The binder, a nanobody, covers a mostly helical surface of a bacterial HigA family addiction module antidote protein, where a hydrophobic patch lies beside a group of glutamates. All structures here are computed, and every reported effect on binding comes from a calculation rather than an experiment.

Target sequence: MKKQFKNTYEPNSISPPGNTLAELLEEIGMSQKDFAKRCELPEKTINEVIEAKFSISPEIALQFQRVLGTPAEFWNSREFRYREYLACKKENEMLQKEKNCKK

Starting nanobody: QVQLVESGGGLVQAGGSLRLSCAASGFRISFYEMAWYRQAPGKEREWVAAIEPFLGETRYADSVKGRFTISRDNAKNTVYLQMNSLKPEDTAVYYCNVERSFPGVPSETYWGQGTQVTVSA

Numbering runs sequentially along each chain, without an antibody scheme. At the start, the binder's CDR1 faces target Glu23, Leu24 and Glu27, CDR2 lies over target Pro71 and Phe74, and CDR3 reaches target Ile28 and Leu68. Mutated residues are always the binder's, and the residues they contact are the target's. Each candidate is made from, and compared with, the best design so far, called the baseline.

The first candidate is F27K+F31K+P103H. In CDR1, Phe27 grazes target Glu27 and Phe31 rests against Glu23, Leu24 and Glu27, while Pro103 in CDR3 meets Leu68 and Gly69. Swap in these three and the nanobody ends up a far weaker predicted binder. It cannot be placed reliably on the target. Lost nonpolar packing may outweigh any attraction between lysines and glutamates, though no single mutation can be blamed.

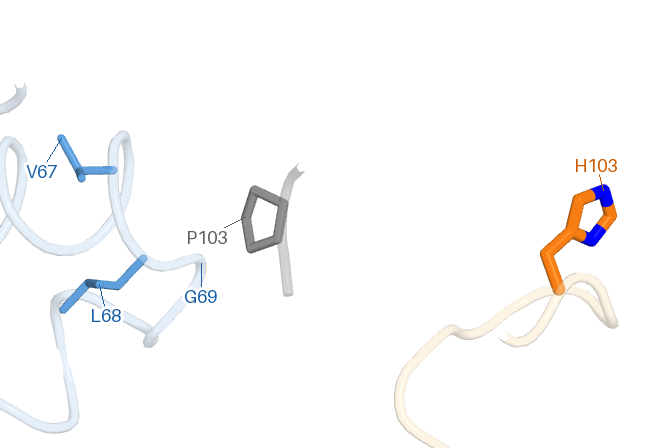
P103H laid onto the baseline pose by target Val67, Leu68 and Gly69, with the old side chain gray, the new one orange and target residues blue. Here and below, any dashes link polar atoms that lie close in one sampled model; a bond that most other predictions lack is treated as absent in the text.

Next, F102Y alters a CDR3 ring that sits on target Leu24 and Ile28. This variant is predicted to bind more avidly, and it becomes the baseline. Tyr102 keeps both contacts, while binder Arg28 gains a backbone hydrogen bond to target Glu27 and binder Arg100 loses its salt bridge there. The hydroxyl has no evident partner, so the benefit may be indirect.

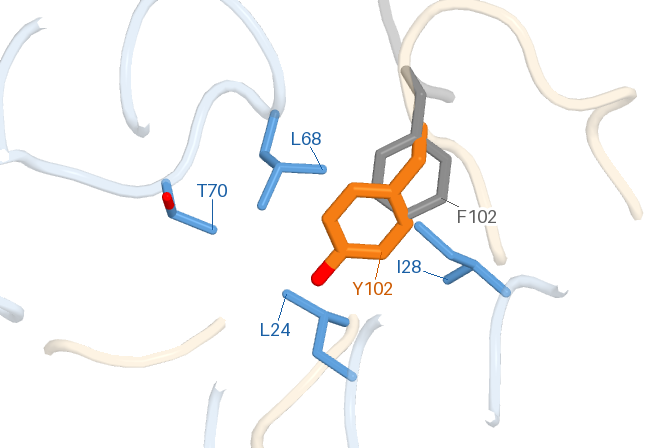
F102Y among target Leu24, Ile28, Leu68 and Thr70.

F54L replaces a CDR2 ring nestled among target Leu24, Thr70, Pro71 and Phe74. With F54L, the binder is expected to bind far less avidly, and no dependable pose emerges. Leucine is also hydrophobic, which suggests that this site needs the size or flat shape of the ring.

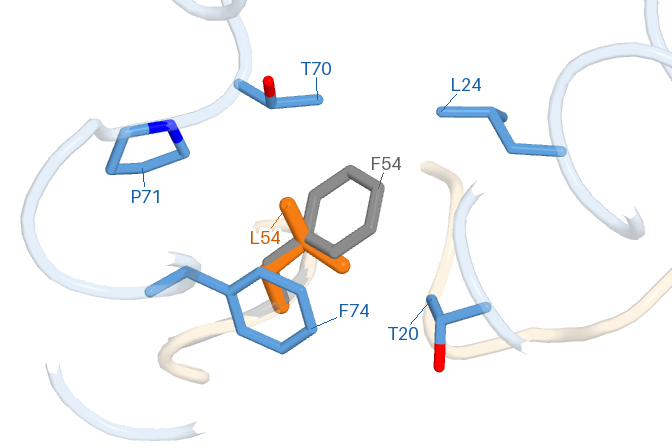
F54L laid onto the baseline pose by target Leu24, Thr70, Pro71 and Phe74.

R28K+F31D+V105Y spans two loops. In CDR1, Arg28 forms a salt bridge with target Glu23, and Phe31 covers Thr20, Glu23, Leu24 and Glu27. Val105 in CDR3 brushes Ile28 and Met30. Applied to this binder, the set is predicted to be highly detrimental, leaving its placement uncertain. Asp31 is a plausible culprit, since it would bring a negative charge close to two glutamates.

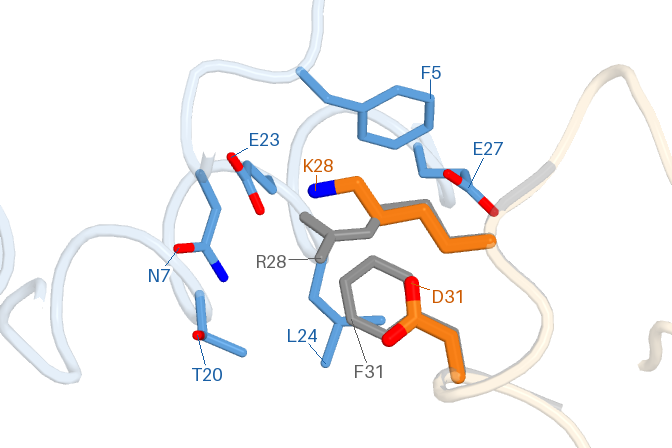
F31D and R28K laid onto the baseline pose by target Thr20, Glu23, Leu24 and Glu27.

R28T+L55G+Y102L changes the arginine paired with target Glu23, the CDR2 leucine lying on Pro71, Glu73 and Phe74, and the tyrosine on Leu24 and Ile28. Computed affinity turns out far lower, with no trustworthy pose. All three side chains shrink, probably removing support from every loop at once.

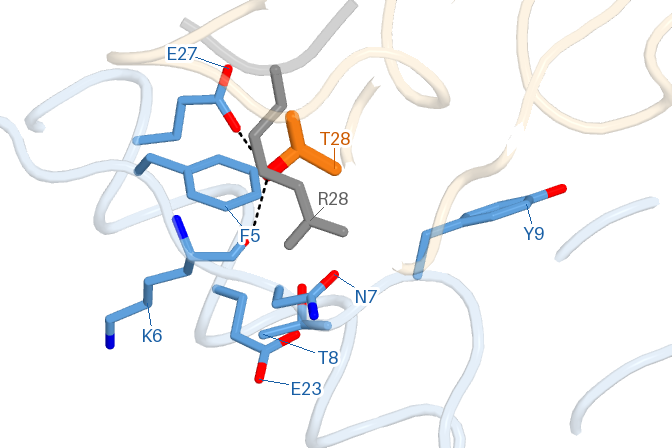
R28T near target Glu23, Glu27 and the stretch from Phe5 to Tyr9.

Y102F+G104L+T109D stays within CDR3, where Tyr102 contacts target Leu24 and Ile28, Gly104 just reaches Arg38, and Thr109 has no lasting contact. Swap these in and the modelled binder ends up much weaker. Yet Phe102 keeps the packing, Leu104 meets target Met30 and Arg38, and binder Arg100 regains its bridge to Glu27. Reversing the earlier tyrosine mutation may contribute, but the contacts do not explain so large a loss.

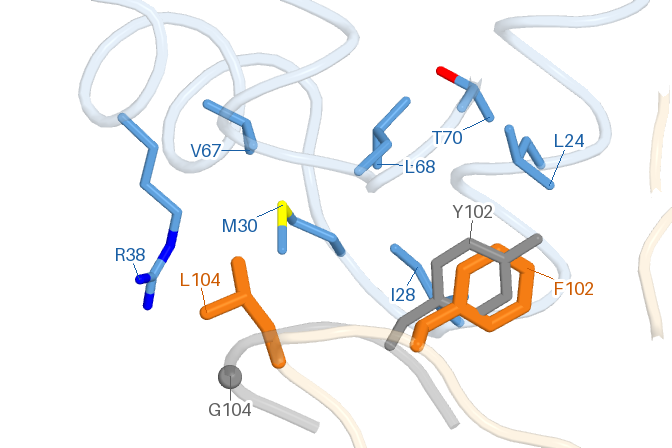
Y102F and G104L with target Leu24, Ile28, Met30 and Arg38.

I29S changes a CDR1 residue that makes no consistent contact with the target. The variant is expected to bind about as well as the baseline and is not carried forward. Ser29 also stays clear, and although binder Tyr32 loses its hydrogen bond to target Glu27, the interface seems to tolerate this.

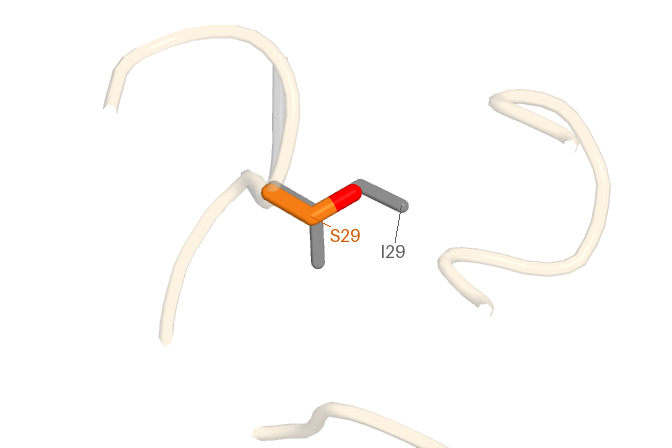
I29S, with no target residue near enough to draw.

In F31W+Y32W+L55K, the outgoing residues are Phe31, set against the helix bearing target Leu24, its CDR1 neighbor Tyr32, hydrogen bonded to Glu27, and Leu55, over Pro71, Glu73 and Phe74. With these mutations, predicted binding is far weaker and the pose is unresolved. Two tryptophans may crowd the helix, and lysine may be a poor match for the proline and phenylalanine rings.

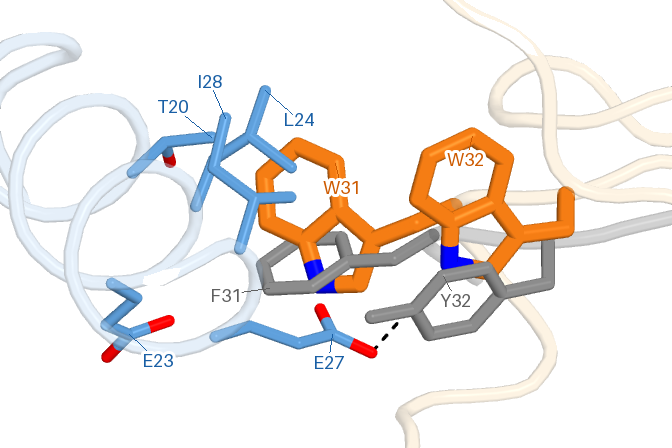
F31W and Y32W by target Thr20, Glu23, Leu24, Glu27 and Ile28.

S30F+E57G+E99R changes one residue in each of CDR1, CDR2 and CDR3, none in regular contact with the target. The combination is predicted to be beneficial and becomes the baseline. Phe30 now leans on target Phe74, while Gly57 and Arg99 remain out of contact. Binder Arg28 adds a salt bridge to Glu26, though Phe31 lets go of Thr20 and Phe54 of Leu24. Both the aromatic pairing and a less negative binder could suit this surface, and their effects cannot be separated.

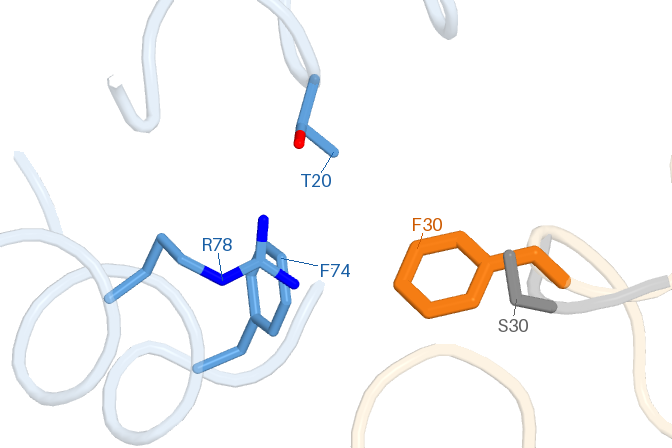
S30F with target Thr20, Phe74 and Arg78.

F30S+Y102F+P103R acts on Phe30, which touches target Phe74, on Tyr102, over Leu24 and Ile28, and on Pro103, against Leu68. Modelled affinity turns out much lower. Ser30 loses Phe74, Phe102 holds its contacts, and Arg103 only skims Val67, Leu68 and Gly69. Binder Arg28 also gives up Glu26. Undoing two adopted mutations while placing a charge at a nonpolar spot probably accounts for the decline.

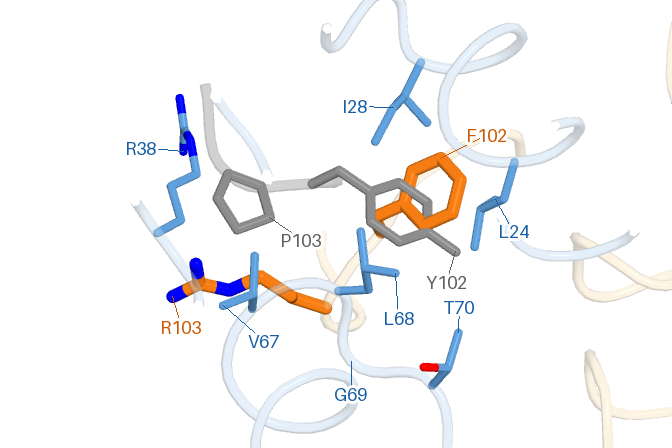
Y102F and P103R with target Leu24, Ile28, Val67, Leu68 and Gly69.

R28I+Y32M+P103T replaces Arg28, now bridging target Glu23, Glu26 and Glu27, along with Tyr32 on Glu27 and Pro103 on Leu68. Swap in this trio and the nanobody is computed to be a far weaker binder, without a reliable pose. Neither isoleucine nor methionine can reproduce the side-chain bonds to the glutamates, which is a likely cause.

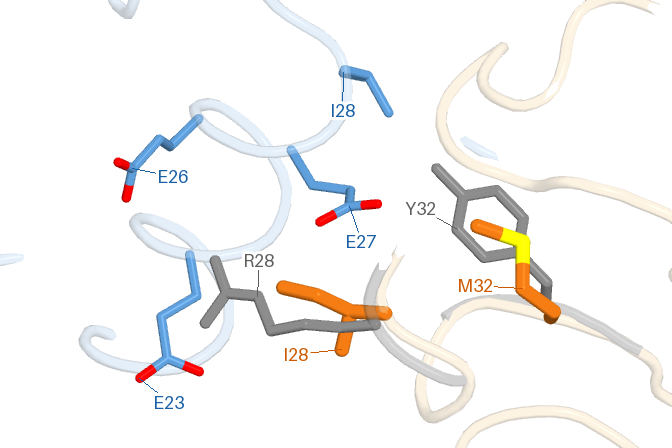
R28I and Y32M laid onto the baseline pose by target Glu23, Glu26, Glu27 and Ile28.

R28K+L55V+Y102Q revisits the arginine at the target's glutamates, the leucine on Pro71, Glu73 and Phe74, and the tyrosine on Leu24 and Ile28. This variant is predicted to bind far less avidly, and its position on the target is unclear. Lysine keeps the charge but lacks arginine's broad bonding group, valine has less reach, and glutamine is polar for a hydrophobic site. Any of these could matter.

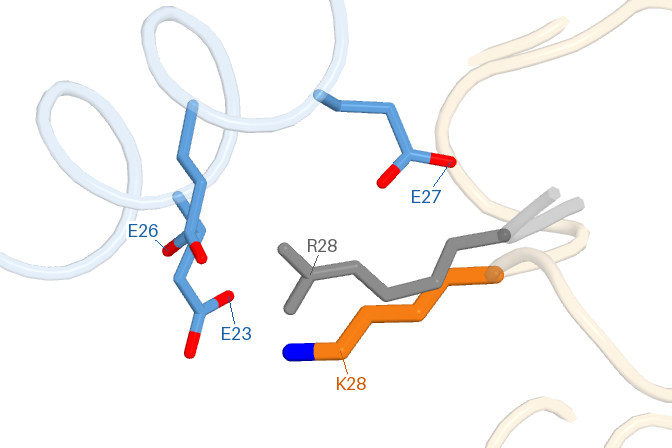
R28K beside target Glu23, Glu26 and Glu27.

F27N+Y32N+L55Y involves Phe27, at the fringe of target Glu27, Tyr32, which both packs against and bonds to that glutamate, and Leu55, on Pro71, Glu73 and Phe74. With these, the binder is expected to hold the target much less tightly. Asn27 stays marginal, and Asn32 keeps the hydrogen bond but loses the packing. Tyr55 covers Pro71 and Phe74 and bonds to the latter's backbone. The salt bridge to target Glu27 passes from binder Arg28 to Arg100. Considered alongside I29S, this hints that the ring of Tyr32 matters more than its hydrogen bond.

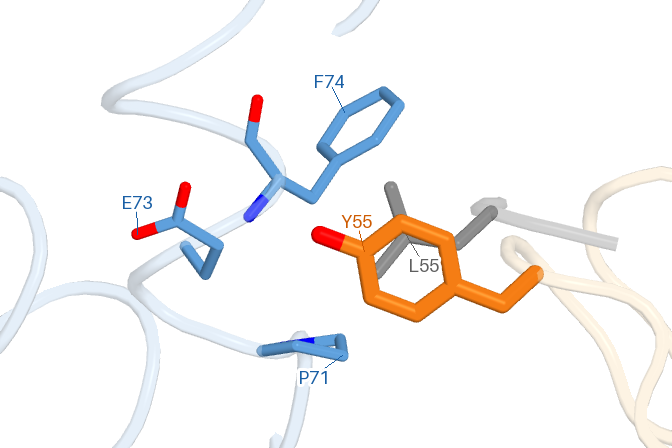
L55Y over target Pro71, Glu73 and Phe74.

In E52D+Y102L+V105I, Glu52 of CDR2 starts with no stable contact, Tyr102 lies on target Leu24 and Ile28, and Val105 touches Ile28. Applied together, the mutations are predicted to be detrimental. Asp52 stays clear, and Leu102 and Ile105 keep the same partners, but the pose shifts and binder Phe54 regains Leu24. Leucine may fill the space at 102 less well than a ring, though the contacts do not settle it.

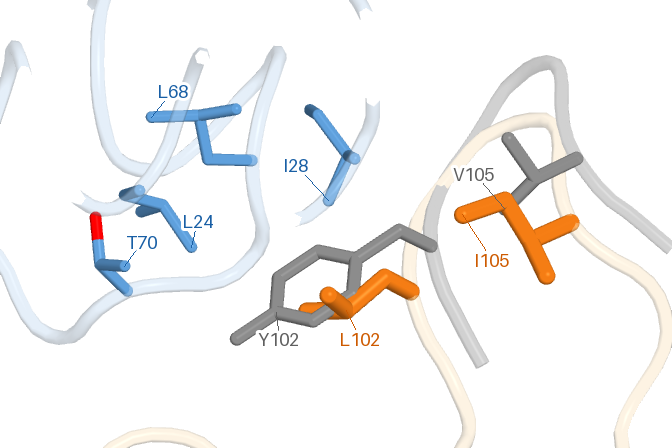
Y102L and V105I with target Leu24, Ile28, Leu68 and Thr70.

R28L changes only the arginine that pairs with target Glu23, Glu26 and Glu27. Predicted affinity turns out far lower. Leu28 retains the backbone hydrogen bond to Glu27 but forms no salt bridges, and among other small rearrangements binder Tyr102 slips off target Leu24. This is the clearest sign that the charged side chain helps anchor the binder.

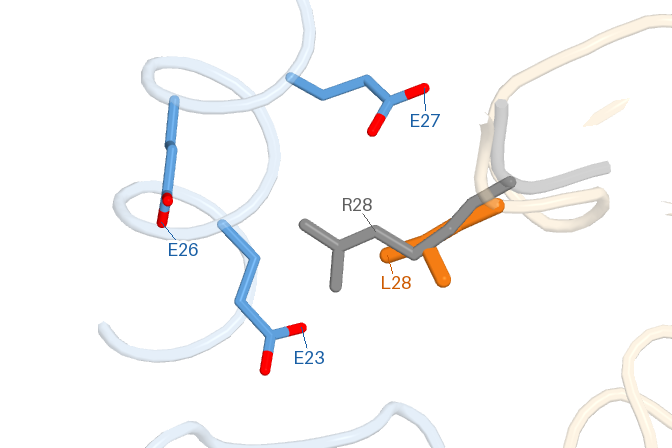
R28L beside target Glu23, Glu26 and Glu27.

E33T+E52D+G104Y alters Glu33 in CDR1 and Glu52 in CDR2, neither in steady contact, and Gly104, at the edge of target Arg38. Swap these in and the nanobody ends up a stronger predicted binder, making it the baseline. Tyr104 spreads across target Met30, Arg38 and Val67, binder Phe31 recovers Thr20, and Thr33 and Asp52 stay off the target. The ring plausibly extends the interface, although removing a negative charge at 33 may also help.

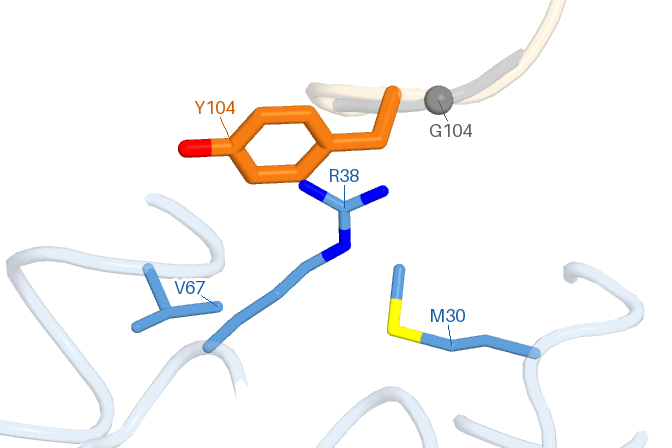
G104Y with target Met30, Arg38 and Val67.

That candidate is the best overall. It carries S30F+E33T+E52D+E57G+E99R+F102Y+G104Y, has a confidently modelled interface, and is predicted to bind far better than the starting nanobody.

Final sequence: QVQLVESGGGLVQAGGSLRLSCAASGFRIFFYTMAWYRQAPGKEREWVAAIDPFLGGTRYADSVKGRFTISRDNAKNTVYLQMNSLKPEDTAVYYCNVRRSYPYVPSETYWGQGTQVTVSA

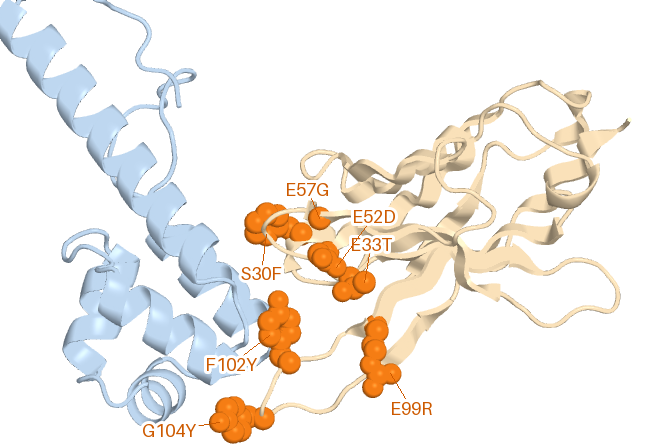
The final complex, with the target pale blue, the binder pale orange and side chains that differ from the start as orange spheres.

For this target, the predictions favor a broad aromatic face with a positive anchor. The firmest evidence, from single mutations, supports binder Arg28 at target Glu23 and its neighboring glutamates, Phe54 against Thr70, Pro71 and Phe74, and Tyr102 on Leu24 and Ile28. Grouped mutations suggest keeping binder Phe31 and Tyr32 on the acidic helix, Leu55 by Pro71 and Pro103 on Leu68. They also favor rings at the rim, with binder Phe30 reaching target Phe74 and Tyr104 reaching Met30, Arg38 and Val67. The predictions argue against leucine at binder position 28 or 54 and, less certainly, against charges at 31, 55 or 103 and nonaromatic residues at 32 or 102. Added contacts alone are not enough, as the candidates with Leu104 and Tyr55 show, so the favored route is to extend the rim while leaving the core intact.